Q: The target is dephospho-CoA kinase from Campylobacter jejuni.

Target sequence: MKNAFFVTASIACGKSTFIEIANSLGFKSISADKIAHKILDENALELEKIFSPFSLKNLLKKEKKIDRKILGEIVFNNKEAKKILENFTHPKIRAKILEQMQILDKENKAFFVEIPLFFESGAYENLGKVIVIYTPKELSLKRIMQRDKLSLEAAKARLDSQIDIEEKLKKADFIIKNTNSYADFRQECVKVIQEISKGNM

Starting minibinder: QEGYDEDLLKSALEKYSAFADDFEIDEVYPEKDKETGDPIWYVWDSAGNLWVFRFNEKENAYDLVFKFLLFI

Predicted complex (target, then binder):
């Protein structure tokens, strides 16, 4: 897509702040999280039909919404049910994201797409440009140690469990560094959005 | 009342997820592991994913037992 800009961030980096700023400046966004969150309830009747053999309990709440406690029990305790649910949800969520991107791309204006695990999935990497928001490793360690009351060693182990930020930065078309005050971070976000808006894409 | 530490659950969720820090707990259901009898917690996040944790008393932290990612 010509006008699609994917937004991804490292731990504790303020992705939602970037999207809020972009929206306030008149740019539209797609939240893959919100699409995914709604997919179960949007397909509740079909899901109840598929999963009724796995439990005697009614999978539907009064409002024709999925009972997540019961669905959780089904997929946690049955590998076949987990696979069926994955095979049902993954293509539907992808199709909805692509459909919304196609609608926005026709407006011939930059739009932003939040994809959880963007690089880890690899499913969207060729569909537009990528904005990476990150905090330098040393600052991230300090923030994790303070927030979670962890030793340096424990905080370091937590950071090492994620995909290497240096690999993500190599693939980025735009980089936003979150190192300072909220005001400085906002200014950096606005700067990048303005560069994108000038159309040297 | 639910018998869990929300701050420690959020820390565990962030440890096992590649999401930004605006990632939130949506619903938590205390349960029992049918095979071990251990207390476990079903945690649904703001993206609709399911995470199942067990409390590790030695580490004072939640260990991941199971995950289901709604998409990827």
């Amino acid at each position: 897509m010509k006008n699609a800009f994917f937004v991804t961030a490292s731990i504790a980096c303020g992705k939602s702040t970037f999207i809020e700023i972009a929206n306030s400046l008149g740019f539209k966004s797609i939240s893959a999280d919100k699409i995914a969150h709604k997919i179960l309830d949007e397909n509740a009747l079909e899901l109840e039909k598929i999963f009724s053999p796995f439990s005697l309990k009614n999978l539907l709440k009064k409002e024709k919404k999925i009972d997540r406690k019961i669905l959780g029990e089904i997929v946690f305790n049955n590998k076949e049910a987990k696979k069926i649910l994955e095979n049902f949800t993954h293509p539907k969520i992808r199709a909805k994201i692509l459909e919304q991107m196609q609608i926005l791309d026709k407006e011939n204006k930059a739009f932003f797409v939040e994809i959880p695990l963007f690089f880890e999935s690899g499913a969207y990497e060729n569909l537009g440009k990528v904005i990476v928001i990150y905090t330098p490793k040393e600052l991230s360690l300090k923030r994790i140690m303070q927030r979670d009351k962890l030793s340096l060693e424990a905080a370091k182990a937590r950071l090492d469990s994620q995909i290497d930020i240096e690999e993500k930065l190599k693939k980025a078309d735009f980089i936003i560094k979150n190192t300072n005050s909220y005001a400085d971070f906002r200014q950096e976000c606005v700067k990048v959005i303005q560069e994108i808006s000038k159309g040297n894409m | 009342q639910e018998g869990y530490d929300e701050d420690l659950l959020k820390s565990a969720l962030e440890k096992y997820s590649a999401f930004a820090d605006d990632f939130e707990i949506d619903e938590v259901y205390p349960e029992k592991d049918k095979e071990t009898g251990d207390p476990i917690w079903y945690v649904w996040d703001s993206a609709g994913n399911l995470w199942v944790f067990r409390f590790n008393e030695k580490e004072n932290a939640y260990d991941l037992v199971f995950k289901f990612l709604l998409f990827i």

A: All structures and binding outcomes here are computed, not measured.

Q: In the first trial, is the binder with aspartate 21 to glycine predicted to bind more tightly or more loosely than the start?

A: More tightly. In a binder loop, Asp21 rests against the target's Ala12. Gly21 makes no steady contact, but its neighbour Ala20 now reaches target Leu117. Glycine's flexibility may let the loop settle better. This variant becomes the parent, the best design so far, on which the next swap is made.

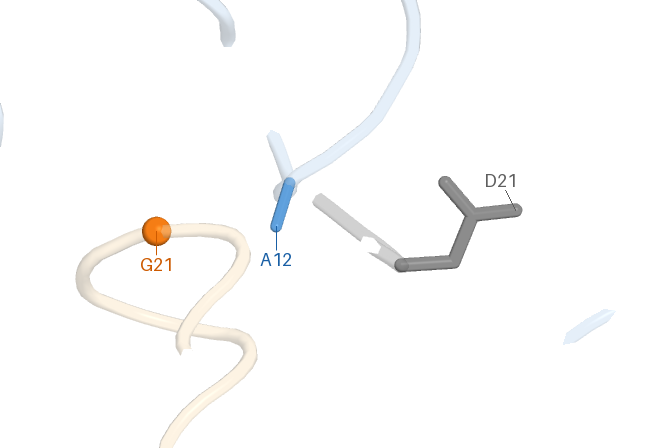
Aspartate 21 to glycine near target Ala12, with the old binder laid onto the new pose, the old side chain gray, the new residue orange and target residues blue. The close-ups each come from a single predicted structure, whose polar contacts are dashed; some don't hold up in repeat predictions, and the text doesn't count them.

Q: In the model, does tyrosine 42 to histidine tighten or loosen the complex?

A: It tightens it slightly, and is carried forward. On the binder's second strand, Tyr42 lies against target Gly72, Glu73 and Phe76. The smaller histidine ring keeps Gly72 and Phe76 but leaves Glu73. Binder Glu27 also gains a salt bridge to target Arg68, so the benefit may come from how the whole sheet sits.

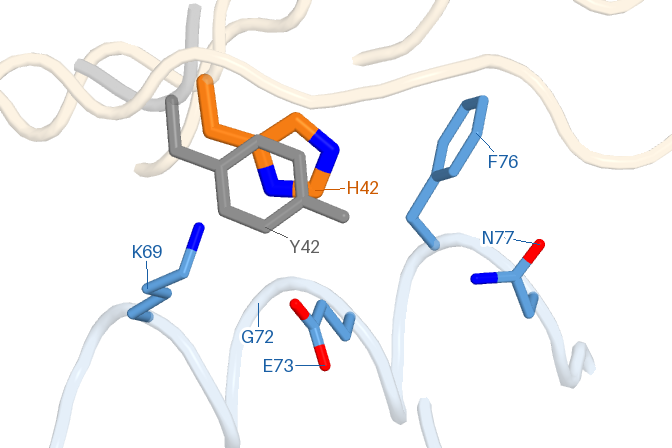
Tyrosine 42 to histidine, with target Gly72, Glu73 and Phe76.

Q: Take glutamate 14 to asparagine, phenylalanine 19 to proline and phenylalanine 68 to leucine together. Is their predicted effect on affinity enhancing, neutral or detrimental?

A: Slightly enhancing, and all three stay. In the binder's helix, Glu14 only grazes target Arg147, whereas uncharged Asn14 sits against the target's acidic Asp148 and makes a backbone hydrogen bond with Arg158. Loop residue Pro19 keeps phenylalanine's contact with target Leu117 and adds Gln162. On the fourth strand, Leu68 retains target Lys82, Leu85 and Glu86 and adds Val75. No single swap can take the credit.

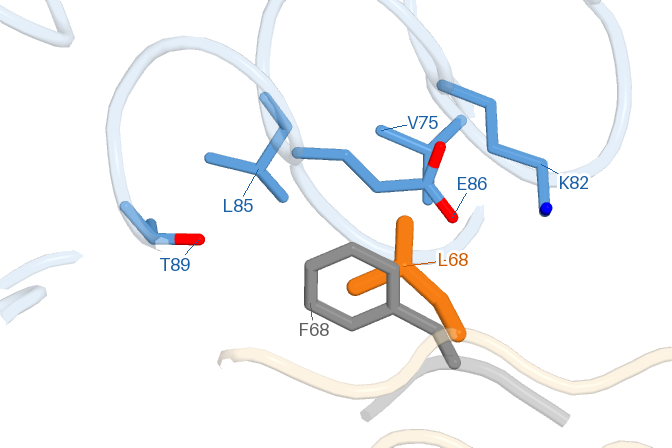
Phenylalanine 68 to leucine, with target Val75, Lys82, Leu85 and Glu86.

Q: With leucine 70 to lysine, is binding expected to be tighter or looser than the parent's?

A: Looser, so leucine stays. In the binder's tail, Leu70 nestles against target Leu40 and Thr89, with backbone hydrogen bonds to Thr89 and His90. Lysine still touches Leu40 and Thr89 but loses those bonds. Its charge probably suits this largely nonpolar patch poorly.

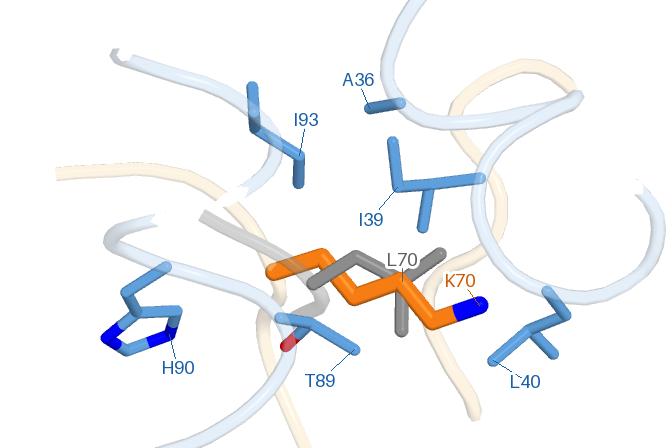
Leucine 70 to lysine, with target Leu40, Thr89 and His90.

Q: Does isoleucine 40 to leucine tighten or loosen the modelled complex?

A: Neither; it is about the same, and the parent stands. Both side chains reach from the binder's second strand to target Phe76. They are alike in size and hydrophobicity, and the different branching seems to matter little.

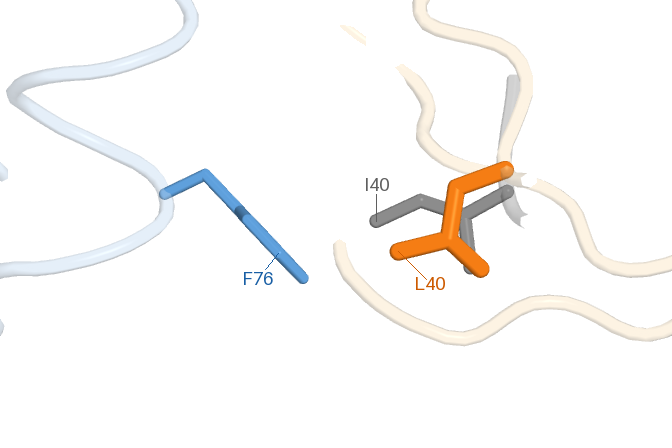
Isoleucine 40 to leucine, beside target Phe76.

Q: How would you classify the predicted effect of serine 46 to tyrosine?

A: Slightly detrimental, so it is dropped. Ser46, in a binder loop, brushes target Asp33 and His37. Tyrosine leans on His37 and adds a backbone hydrogen bond there, but binder Pro19 loses target Leu117 and Gln162. The local gain may cost a better fit elsewhere.

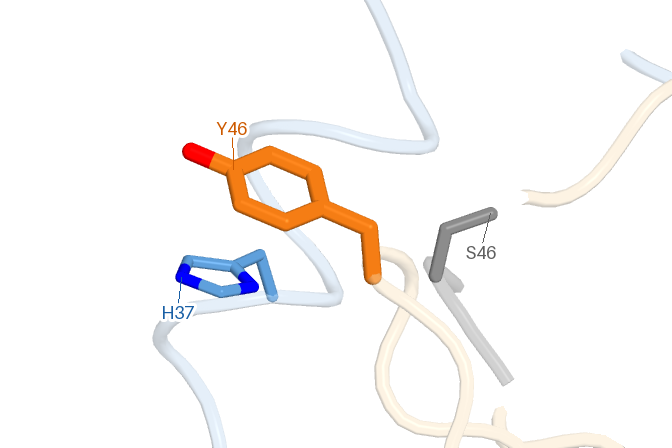
Serine 46 to tyrosine, beside target His37.

Q: Is the phenylalanine 71 to glutamine variant predicted to hold the target more tightly or more loosely?

A: More tightly, and it becomes the parent. In the binder's tail, Phe71 touches target Ala32, Ala36, His90, Ile93 and Pro116. Glutamine keeps only Ile93, but hydrogen-bonds to target Asp33, whose carboxylate suits an amide donor. Binder Asp22 also gains a salt bridge to target Arg158. These polar pairings seem to outweigh the lost packing.

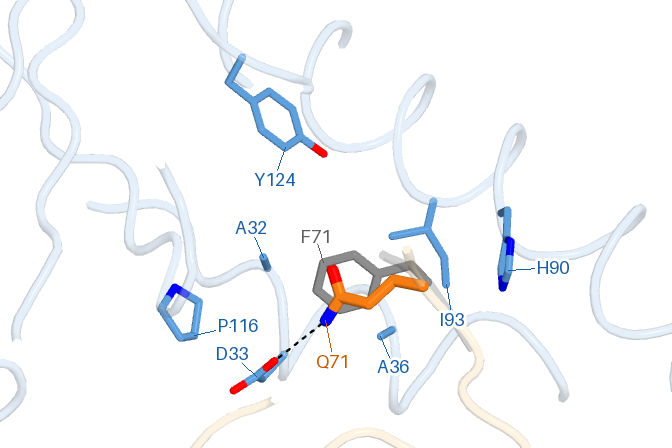
Phenylalanine 71 to glutamine, with target Ala32, Asp33, Ile93 and Pro116.

Q: In the model, does serine 46 to threonine tighten or loosen the complex?

A: It loosens it, so serine remains. The binder loop's faint contact with target His37 becomes a backbone hydrogen bond, but binder Asn14 loses its hydrogen bond to target Asp148, and binder Ala18 leaves target Arg158. Both larger replacements fare worse, suggesting that this position is best kept small.

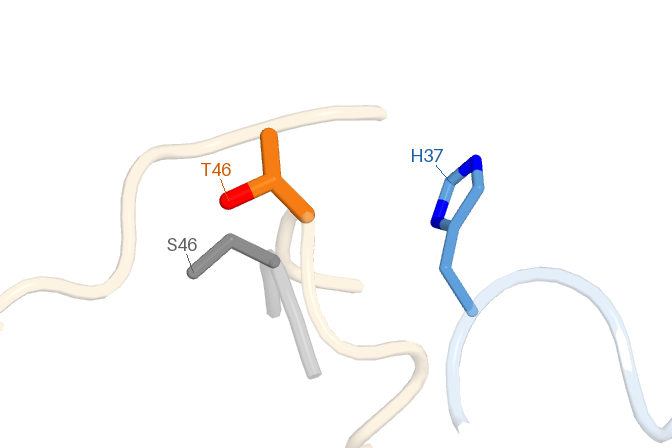
Serine 46 to threonine, beside target His37.

Q: Is leucine 68 to tryptophan enhancing, neutral or detrimental for computed affinity?

A: Strongly detrimental, and leucine is retained. Tryptophan keeps leucine's target partners, Val75, Lys82, Leu85 and Glu86, and adds Thr89. However, the binder's His42 and Trp44 lose touch with target Gly72 and Leu71, respectively. The bulky ring may prop the sheet away from the target.

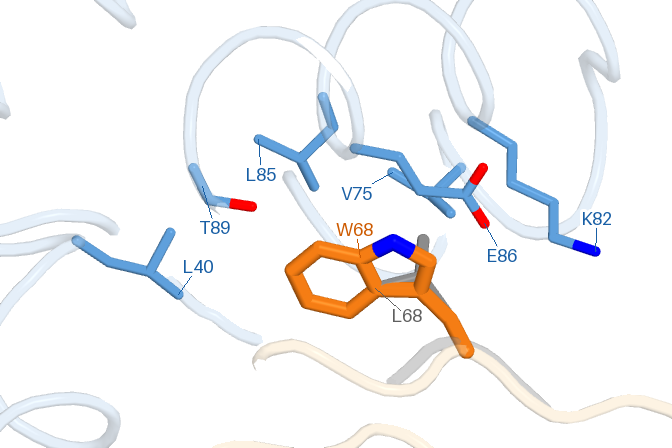
Leucine 68 to tryptophan, with target Val75, Lys82, Leu85, Glu86 and Thr89.

Q: Should we expect tighter or looser binding from glutamine 71 to valine?

A: Looser, so glutamine stays. Valine touches target Ala32 but gives up Ile93 and the hydrogen bond to Asp33, which its side chain cannot make. With both a large and a small hydrophobic residue trailing glutamine, this tail position appears to favor a polar partner for Asp33.

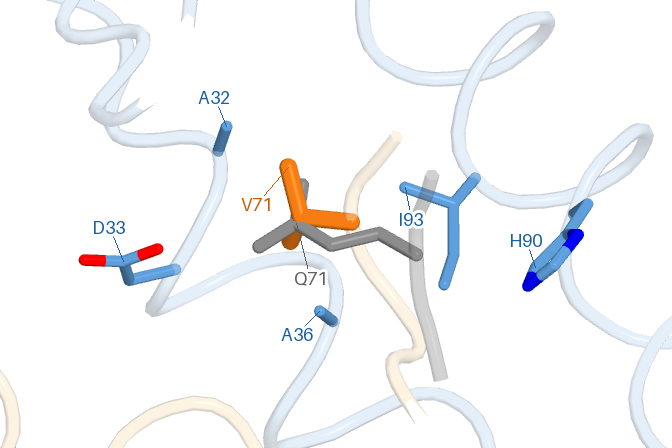
Glutamine 71 to valine, with target Ala32, Asp33 and Ile93.

Q: Does the modelled complex tighten or loosen with leucine 70 to tyrosine?

A: It loosens, and the parent is unchanged. Tyrosine keeps target Leu40 and Thr89 and adds Ile93, but the backbone hydrogen bond to Thr89 disappears, as it does with lysine. Binder Asp22 also loses its salt bridge to target Arg158. Leucine's shape may let the tail pack and hydrogen-bond at once.

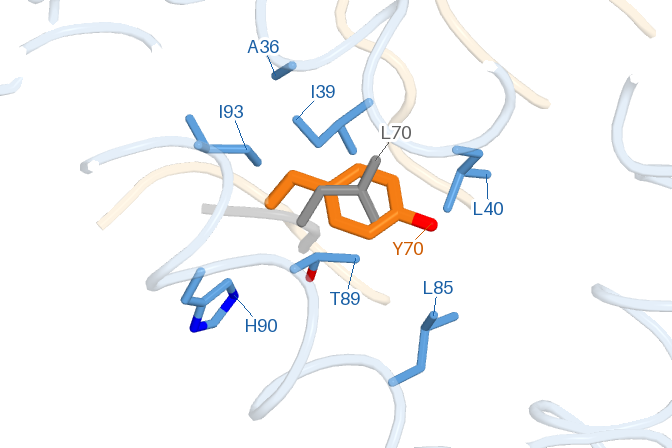
Leucine 70 to tyrosine, with target Leu40, Thr89 and Ile93.

Q: How does glycine 48 to asparagine rate for predicted affinity?

A: Strongly detrimental, so glycine is kept. Gly48, on the binder's third strand, only skims target His37. The variant cannot be placed reliably on the target, so contacts cannot explain the result. Perhaps this spot needs glycine's backbone freedom or lacks room for a side chain.

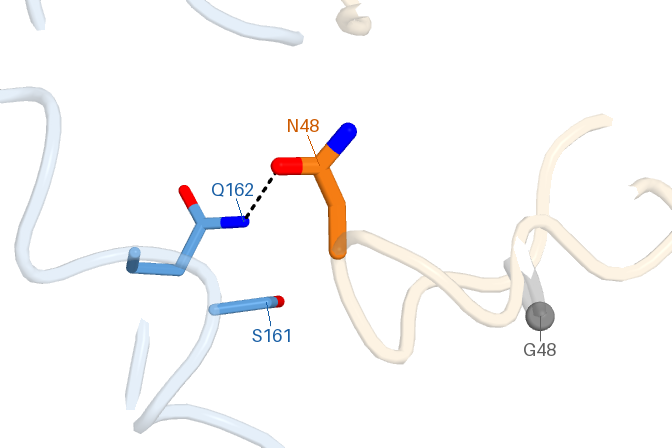
Glycine 48 to asparagine, with target Ser161 and Gln162 and the old binder laid onto the new pose.

Q: Is predicted binding tighter or looser than the parent's in the trial of valine 52 to tryptophan?

A: Looser, and the swap is set aside. From the binder's third strand, Val52 meets target Phe76. Tryptophan keeps that contact and adds Glu73, while binder Asn14 comes away from target Asp148. The extra bulk may shift the binder's seating.

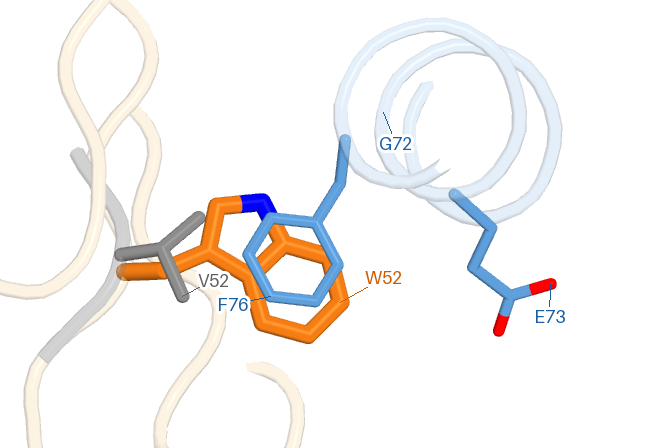
Valine 52 to tryptophan, with target Gly72, Glu73 and Phe76.

Q: Does aspartate 33 to tryptophan, on the binder, tighten or loosen the computed complex?

A: It loosens it, so aspartate remains. This first-strand residue hardly reaches target Phe76, whereas tryptophan lies against it. Yet the binder's Asn14 and Ser17 lose their hydrogen bonds to target Arg158, and Asn14 loses its bond to target Asp148. Again, bulk near Phe76 may disturb the binder helix's contacts.

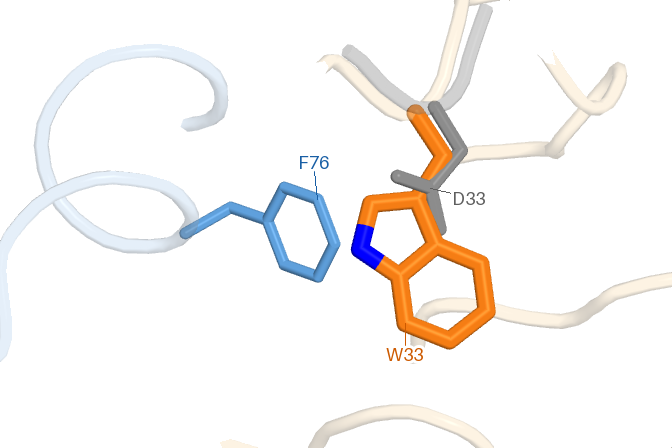
Binder aspartate 33 to tryptophan, beside target Phe76.

Q: Is leucine 69 to aspartate predicted to be enhancing, neutral or detrimental?

A: Probably detrimental, and it is not adopted. Either residue in the binder's tail makes a backbone hydrogen bond with target His90, so local contacts offer no explanation. Farther away, binder Asn14 trades target Asp148 for Arg147.

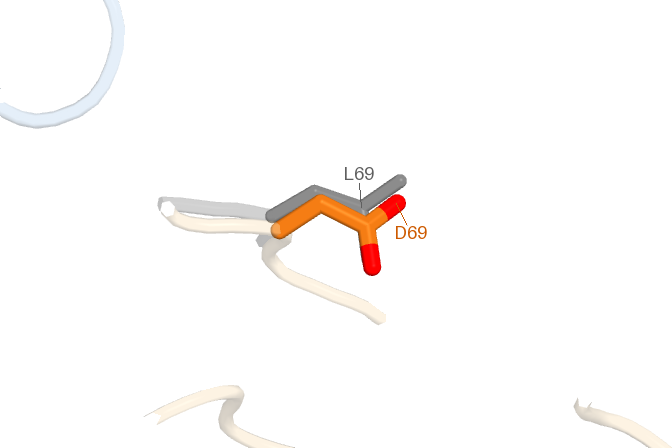
Leucine 69 to aspartate, with no target residue near enough to draw.

Q: Which design ranks best overall?

A: The one combining Asn14, Pro19, Gly21, His42, Leu68 and Gln71. It is predicted to bind far better than the start, and its interface is modelled with confidence.

Its sequence: QEGYDEDLLKSALNKYSAPAGDFEIDEVYPEKDKETGDPIWHVWDSAGNLWVFRFNEKENAYDLVFKLLLQI

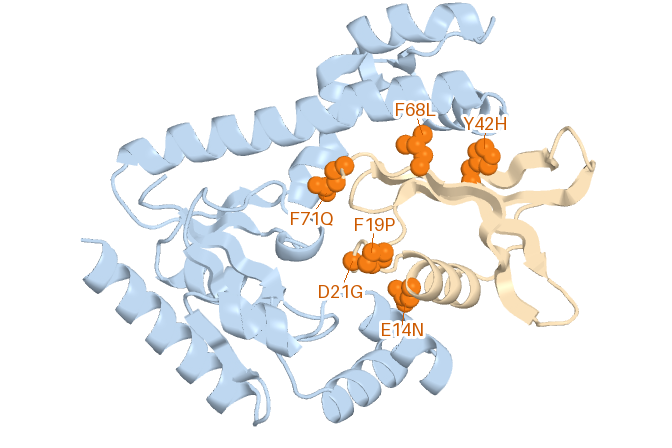
The whole final complex, with the target pale blue, the binder pale orange and side chains that differ from the start as orange spheres.

Q: What does this target want from a binder?

A: The predictions favor a closely fitting, largely nonpolar sheet against the target's helices. Binder Ile40, His42, Val52, Val65 and Phe66 surround target Phe76. Leucine serves about equally at position 40, and histidine slightly outdoes tyrosine at 42. Binder Trp44 covers target Leu40, Arg68 and Leu71, while the medium-sized Leu68 fits against target Val75 and Leu85.

In the binder's tail, they favor leucine at 70, backbone hydrogen bonds to target Thr89 and His90, and glutamine at 71 to pair with target Asp33. Elsewhere, they favor glycine at binder position 21, with polar Asn14 and Ser17 engaging the target around Asp148 and Arg158. The binder's acidic Asp7, Asp22, Asp26 and Glu31 form salt bridges with target lysines and arginines, though no trial tests them directly.

The predictions disfavor tryptophan at binder positions 33, 52 and especially 68, larger residues at 46 and 48, lysine or tyrosine at 70, hydrophobic residues at 71, and probably aspartate at 69. An added contact seems to be worth little when it unsettles the rest of the interface.